Mutating a minibinder against a ferric uptake regulation protein

The target is the ferric uptake regulation protein from Celerinatantimonas.

Target sequence: MQQPLAYLVQSAERYCEQNRQRLTPNRRDVLAILVDSHMPMSAYDILDAMRSKQPSVKPPTIYRALKFLQDAKLVHSIESTNQFLVCSHLEHPHQPQLLVCQVCGRVEEIPLSEHMQAHLNESAKEHGFHLIHHAIELHGICQNCQ

Starting binder sequence: LKALAKRINDKIEPMTPAQVKAKKAEYIEIARKKMEADVAAAGPGNEERQWELEQQFQEFIDDVDGWIAWKKEMERRAANQ

A model of the two together, with the target as the first chain:
Amino acid sequence: MQQPLAYLVQSAERYCEQNRQRLTPNRRDVLAILVDSHMPMSAYDILDAMRSKQPSVKPPTIYRALKFLQDAKLVHSIESTNQFLVCSHLEHPHQPQLLVCQVCGRVEEIPLSEHMQAHLNESAKEHGFHLIHHAIELHGICQNCQ
Amino acid sequence: LKALAKRINDKIEPMTPAQVKAKKAEYIEIARKKMEADVAAAGPGNEERQWELEQQFQEFIDDVDGWIAWKKEMERRAANQ
């Protein structure tokens, strides 16, 4: 379930205070665009939405804002679709599971417990892998598309 | 179609991933040498200026990464259309 914009802005402002950064208008605008969409968006979609206020905005502006929002644990990158989504669980900056609907593109964030993380790491180690921790993306079909 | 218009650079010879990697390394090295020279010119007692110069270098790296990510996004969209 998505948090209201005002709550997310407060979280971003606390992050800025703790890290000597600013919640610039661009960072705030990108966050607002993602909140309003209620769906994951690509950088292209975000740029297109930004152009209503800043017709000359350039891609690095979008990616810098996204990097800030990811570092602040407010946004996830969905690598399989090259999209970005507002985080639902701000209390615990654990690596989440992302359930991606193949039909409608909705994405649901669920927590990945430390126990499950340890199990995945141990299984990989048995095959000689050291895992680089990213969100786990699971593709399926959501309730509305079944 | 609007996405196609944003690829006005399609007339520029496309870079392979290896060419992108090499070009990124080239630009970063040029920027690093400039940052190091500016830090040296600022002198050892000017820590605030040295920090500002290091931040500008990091911002340059972020901008290069942003354009590379954008190139990949435009390629993804073209493949899906």

All structures and binding outcomes here are predictions from computer models, and none is measured.

1. Problem: In the starting binder, Lys6 has no steady target contact, Asp63 rests on target Pro60 and forms a salt bridge with target Arg64, and Glu73 hydrogen-bonds to target Ser42 and Asn82 while lying against Tyr44. What would you expect from p.Lys6Tyr, p.Asp63Ile and p.Glu73Asp together? Solution: Expect roughly unchanged binding, so the starting binder remains the parent sequence. Tyr6 makes no steady contact, Ile63 keeps only Pro60, and the shorter Asp73 loses both hydrogen bonds. New salt bridges, from binder Glu13 to target Lys58 and binder Asp62 to target Lys67, may offset the losses.

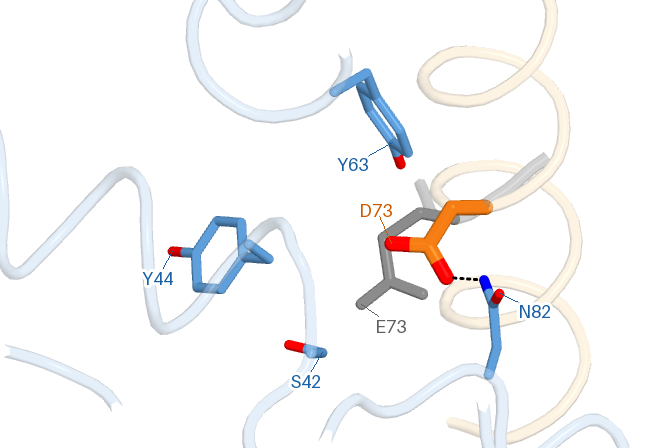
Close-up of p.Glu73Asp near target Ser42, Tyr44, Tyr63 and Asn82, with the old side chain gray, the new one orange and target residues blue. These views use one predicted model apiece and draw its polar contacts as dashes; a bond that most other predictions lack is treated as absent in the text.

2. Problem: Binder Lys6, in the first helix, has no lasting contact with the target. Does p.Lys6Leu alone weaken binding? Solution: No, binding is predicted to be stronger, and this variant becomes the parent sequence. Leu6 makes no steady contact either, and binder Glu73 loses its hydrogen bond to target Ser42, so the contacts do not explain the gain.

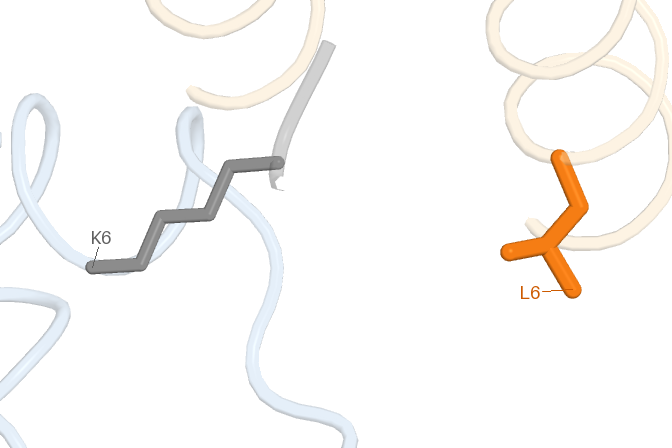
Close-up of p.Lys6Leu, with the old binder laid onto the new pose and no target residue near enough to draw.

3. Problem: Binder Asp63, in the third helix, sits against target Pro60 and pairs with target Arg64. Does binding get worse or better with p.Asp63Asn? Solution: Much worse, most likely, and the parent sequence stays. The model cannot place this variant on the target with confidence. Asparagine keeps the shape of aspartate without its charge, but with no reliable complex the cause is uncertain.

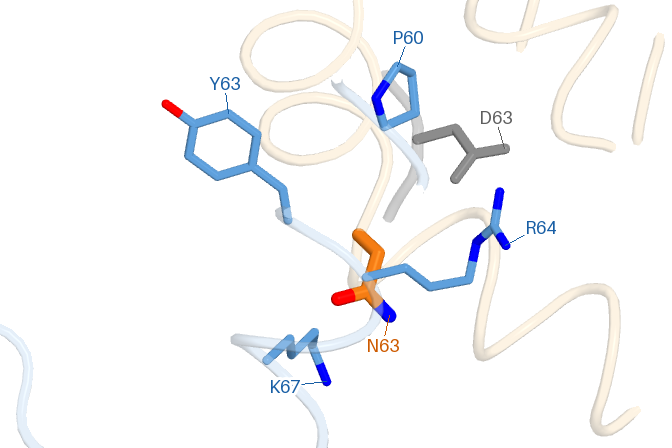
Close-up of p.Asp63Asn laid onto the earlier design's pose, near target Pro60, Tyr63, Arg64 and Lys67.

4. Problem: Binder Asp63 still meets target Pro60 and Arg64. What is the expected effect of p.Asp63Thr? Solution: It is expected to enhance binding, and the mutation is carried forward. Thr63 keeps the Pro60 contact and trades the salt bridge for a hydrogen bond to Arg64, so a negative charge is not required here. Its branched side chain, which carries a methyl group, may suit the proline ring better than aspartate or asparagine does.

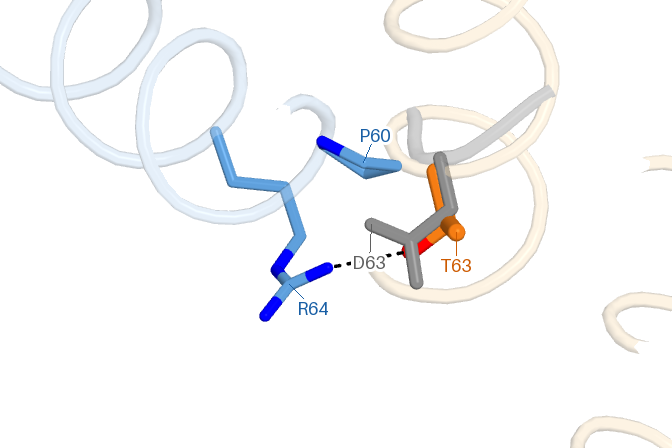
Close-up of p.Asp63Thr with target Pro60 and Arg64.

5. Problem: Binder Glu13 forms a salt bridge with target Lys58, binder Glu59 lies along target Arg64 and forms another, and binder Glu73 hydrogen-bonds to target Asn82. Does a variant with p.Glu13Met, p.Glu59Gln and p.Glu73Asp bind less well than the parent sequence? Solution: Yes, far less well by prediction, and it is dropped. No reliable bound arrangement emerges. Removing two acids that face basic target residues is a plausible cause, although no single mutation can be blamed.

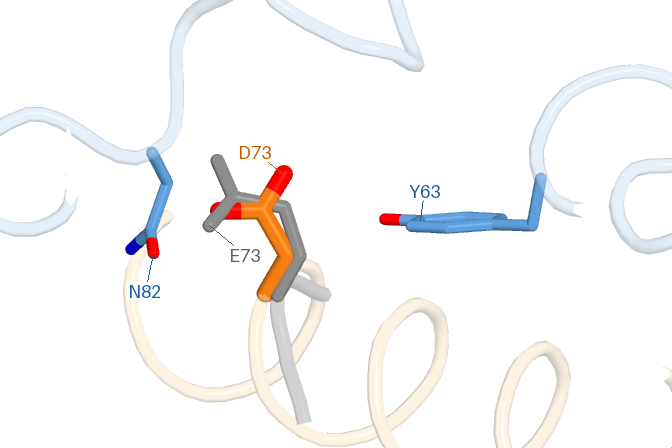
Close-up of p.Glu73Asp with target Tyr63 and Asn82.

6. Problem: Binder Glu13 pairs with target Lys58, binder Arg76 just grazes target Asn82, and binder Arg77 rests on target Tyr44. Is a variant with p.Glu13Ser, p.Arg76Leu and p.Arg77Tyr a stronger binder than the parent sequence? Solution: No, it is predicted to be much weaker and is discarded. None of the new residues holds a steady contact. Serine cannot form the salt bridge, and a rigid tyrosine may be unable to follow arginine's path across the Tyr44 ring; either loss could contribute.

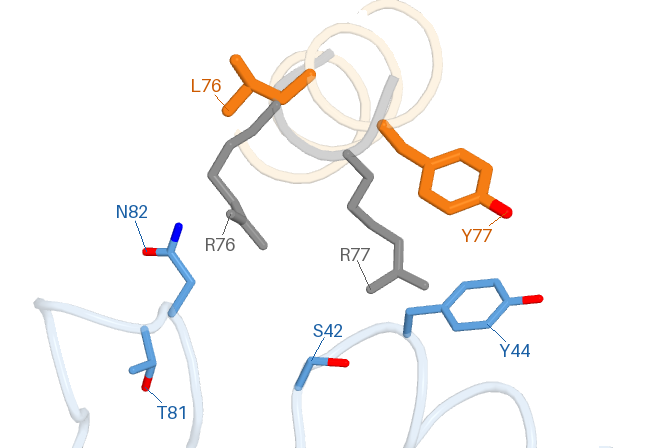
Close-up of p.Arg77Tyr and p.Arg76Leu with target Ser42, Tyr44, Thr81 and Asn82.

7. Problem: Binder Glu59 both touches target Arg64 and pairs with its charge. What would you expect from p.Glu59Met alone? Solution: Expect weaker binding, so the parent sequence keeps Glu59. Met59 still lies against Arg64, but it cannot form a salt bridge. In this background, the nonpolar contact apparently does not make up for the lost attraction.

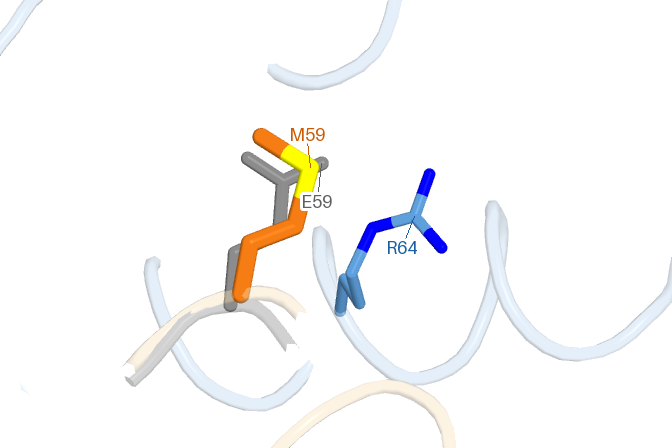
Close-up of p.Glu59Met with target Arg64.

8. Problem: Binder Glu59 pairs with target Arg64, binder Thr63 touches target Pro60 and hydrogen-bonds to Arg64, and binder Met74 rests on target Tyr44. Do p.Glu59Gln, p.Thr63Asp and p.Met74Glu together weaken binding? Solution: Yes, the predicted loss is large, and none is kept. Gln59 touches Arg64 without a salt bridge, Asp63 gains one, and binder Asp62 loses contact with that arginine. Glu74 still meets Tyr44, but a charged group probably suits the aromatic surface less than methionine does. Undoing the helpful Thr63 mutation may add to the cost.

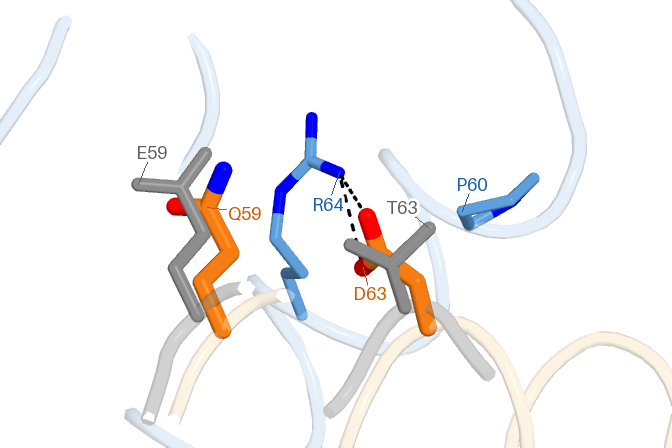
Close-up of p.Thr63Asp and p.Glu59Gln with target Pro60 and Arg64.

9. Problem: Binder Thr63 contacts target Pro60 and Arg64, binder Glu73 hydrogen-bonds to target Asn82, and binder Arg77 lies on target Tyr44. Does binding get worse or better with p.Thr63Ile, p.Glu73Val and p.Arg77His? Solution: Much worse, most likely, so the parent sequence stands. Ile63 keeps only Pro60, Val73 merely brushes target Tyr63, and His77 has no steady partner. Binder Asp62 trades packing against target Lys67 for a salt bridge. The shorter side chains at 73 and 77 probably fall short of Asn82 and Tyr44.

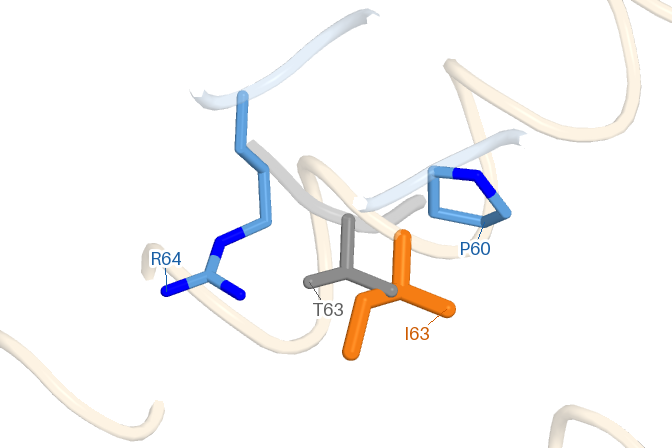
Close-up of p.Thr63Ile, one of this variant's three mutations, with target Pro60 and Arg64.

10. Problem: Binder Thr63 rests on target Pro60 and hydrogen-bonds to target Arg64. What is the expected effect of p.Thr63Ile alone? Solution: It is expected to have little effect, and Thr63 stays. Ile63 keeps Pro60 but loses the hydrogen bond, while binder Asp62 switches to a salt bridge with target Lys67 and binder Trp67 gains contact with target Lys58. A branched side chain against the proline may matter more than the hydrogen bond. This also points to positions 73 and 77 as the trouble in variant 9.

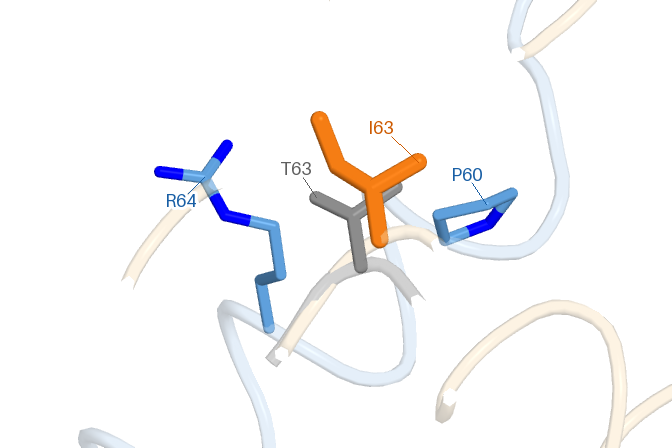
Close-up of p.Thr63Ile with target Pro60 and Arg64.

11. Problem: Binder Lys21, in the second helix, makes no steady target contact. Does the p.Lys21Leu variant bind less well than the parent sequence? Solution: No, it is predicted to bind about as well, and it is not adopted. Leu21 also stays clear of the target, which probably explains why removing the charge matters so little.

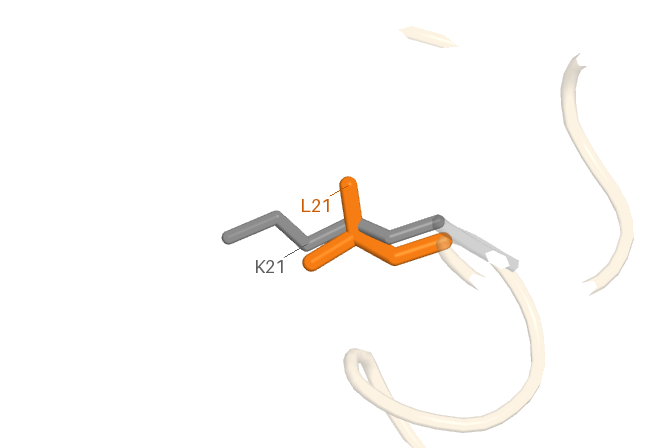
Close-up of p.Lys21Leu, with no target residue near enough to draw.

12. Problem: Binder Gly66, in the third helix, makes only glancing contact with target Tyr63. Is the p.Gly66Ile variant a stronger binder than the parent sequence? Solution: No, it is predicted to be far weaker, and Gly66 stays. The model finds no convincing placement on the target. Glycine's lack of a side chain probably lets the two helices approach closely, leaving no room for isoleucine.

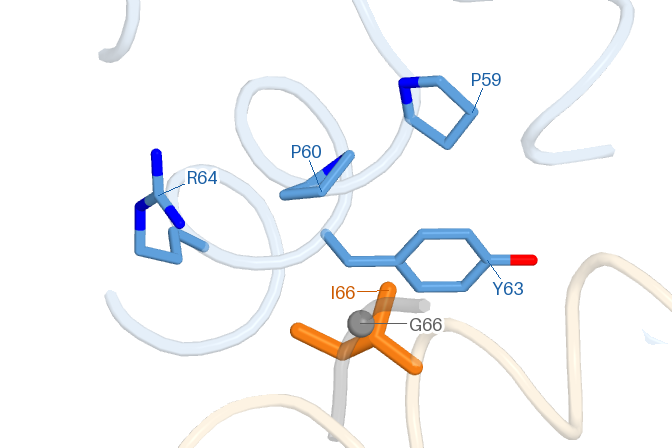
Close-up of p.Gly66Ile with target Pro59, Pro60, Tyr63 and Arg64.

13. Problem: Binder Pro17 and Glu54 have no steady target contacts, while binder Glu59 forms its salt bridge with target Arg64. What would you expect from p.Pro17Leu, p.Glu54Arg and p.Glu59Met together? Solution: Expect stronger binding; this variant becomes the parent sequence. Leu17 and Arg54 make no steady contacts, and Met59 lies against Arg64 without a salt bridge. Since p.Glu59Met alone is unfavorable in variant 7, one or both of the other mutations presumably act indirectly, perhaps through the binder's fold. The contacts do not show how.

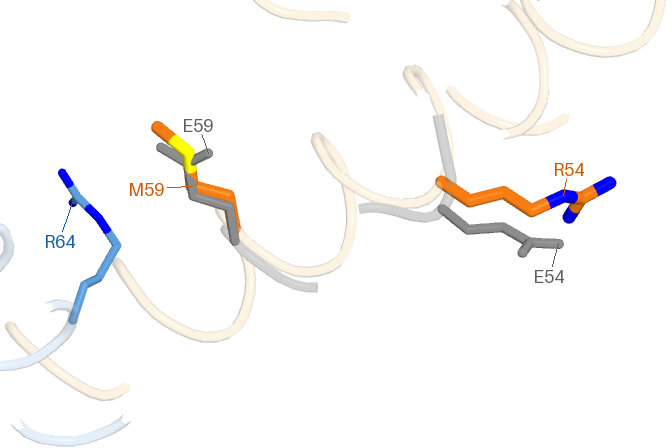
Close-up of p.Glu59Met and p.Glu54Arg with target Arg64.

14. Problem: Binder Met59 touches target Arg64, binder Asp62 touches target Arg64 and Lys67, and binder Ala69 rests on target Tyr63. Do p.Met59Trp, p.Asp62Trp and p.Ala69Met together weaken binding? Solution: Yes, greatly, according to the prediction, and the variant is set aside. All three larger residues keep the same partners, while binder Glu13 stops packing against target Lys58. The added bulk may crowd a close fit, and Trp62 removes a negative charge beside two basic target residues. These effects cannot be separated here.

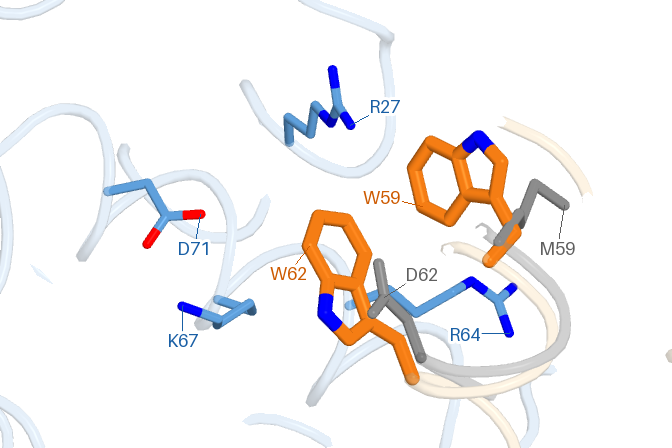
Close-up of p.Asp62Trp and p.Met59Trp with target Arg27, Arg64, Lys67 and Asp71.

15. Problem: Binder Trp67 covers target Pro59 and Pro60. Does binding get worse or better with p.Trp67Tyr? Solution: Worse, most likely, so Trp67 is retained. Tyr67 reaches only Pro60, and binder Glu13 no longer packs against target Lys58. Proline rings sit well on aromatic faces, and tryptophan's double ring seems broad enough to span both prolines where tyrosine's single ring is not.

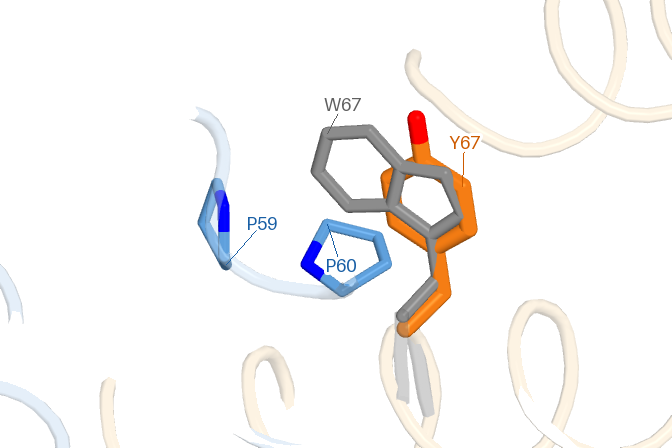
Close-up of p.Trp67Tyr with target Pro59 and Pro60.

16. Problem: Binder Glu48 forms a salt bridge with Arg20, in a target loop. What is the expected effect of p.Glu48Asp? Solution: It is expected to leave binding about the same, and Glu48 stays. Asp48 preserves the salt bridge, probably because the long, flexible arginine can adjust to a shorter partner.

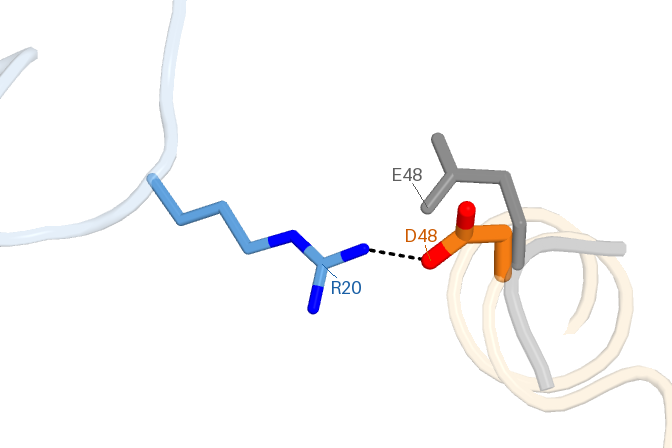
Close-up of p.Glu48Asp with target Arg20.

17. Problem: Binder Asn9 has no steady target contact, binder Met59 lies against target Arg64, and binder Thr63 meets target Pro60 and Arg64. Does a variant with p.Asn9Gln, p.Met59Glu and p.Thr63Asp bind less well than the parent sequence? Solution: Yes, it is predicted to bind less well and is not kept. Gln9 grazes Pro60, and Asp63 touches Pro60 and pairs with Arg64, but Glu59 finds no steady partner. Binder Glu48 loses its salt bridge to target Arg20, and binder Asp62 slips off Arg64. The result fits the earlier preference for threonine over aspartate at 63, though it does not isolate that mutation.

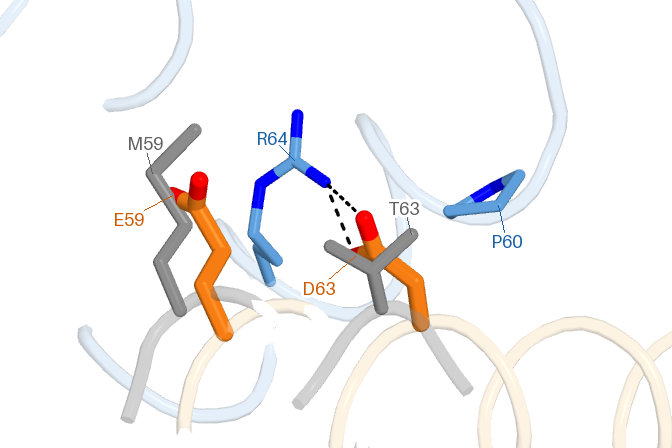
Close-up of p.Thr63Asp and p.Met59Glu with target Pro60 and Arg64.

18. Problem: Binder Ala37, in the second helix, has no steady target contact. Is the p.Ala37Lys variant a stronger binder than the parent sequence? Solution: No, the two are predicted to be about equivalent, and Ala37 stays. Lys37 also remains off the interface. Binder Asp62 gains a salt bridge with target Lys67 and binder Glu13 stops packing against target Lys58, shifts that seem minor or offsetting.

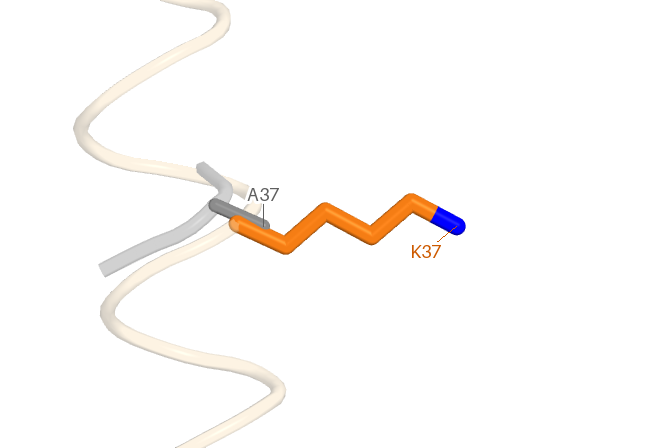
Close-up of p.Ala37Lys, with no target residue near enough to draw.

The best design overall is variant 13, which carries p.Lys6Leu, p.Pro17Leu, p.Glu54Arg, p.Glu59Met and p.Asp63Thr. It is predicted to bind far better than the starting binder, through a confidently modeled interface.

Final binder sequence: LKALALRINDKIEPMTLAQVKAKKAEYIEIARKKMEADVAAAGPGNEERQWELRQQFQMFIDTVDGWIAWKKEMERRAANQ

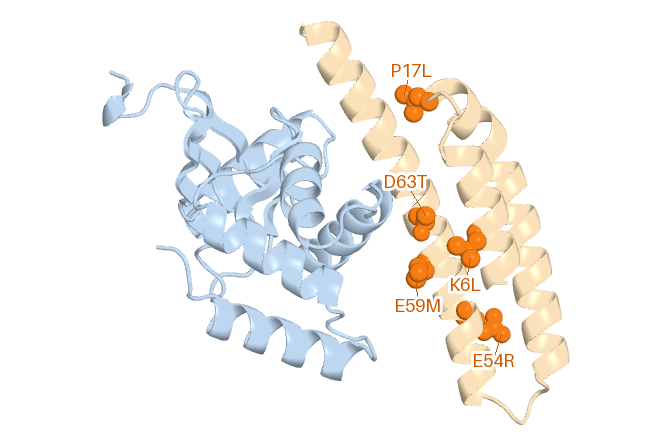
The whole final complex, with the target pale blue, the binder pale orange and the side chains that differ from the start shown as orange spheres.

The predictions favor a binder whose third helix lays aromatic and nonpolar side chains across the target's prolines and tyrosines. Binder Trp67 spans target Pro59 and Pro60 and does better than tyrosine. Binder Trp70, never mutated here, touches target Tyr44, Leu47, Pro59 and Tyr63. Binder position 63 favors a branched threonine or isoleucine against Pro60, while the small Gly66 and Ala69 appear to leave room for target Tyr63. Further along, binder Met74 and Arg77 rest on target Tyr44 and binder Glu73 reaches target Asn82, though these three are changed only in combinations.

Around this core, the models pair basic target residues with binder acids: Lys58 with Glu13, Lys67 with Asp62, and Arg20 with glutamate or aspartate at 48, supported by binder Trp51. Binder position 59 lies against target Arg64 and depends on context, with methionine favored only in the company of Leu17 and Arg54. These two and Leu6 accompany predicted gains without steady target contacts of their own.

The predictions argue against asparagine at binder position 63, bulk at 66 and a smaller ring at 67. With less certainty about the individual mutations, they also disfavor enlarging 59, 62 and 69 together, removing the acid at 13, and giving up the methionine and arginine that cover target Tyr44.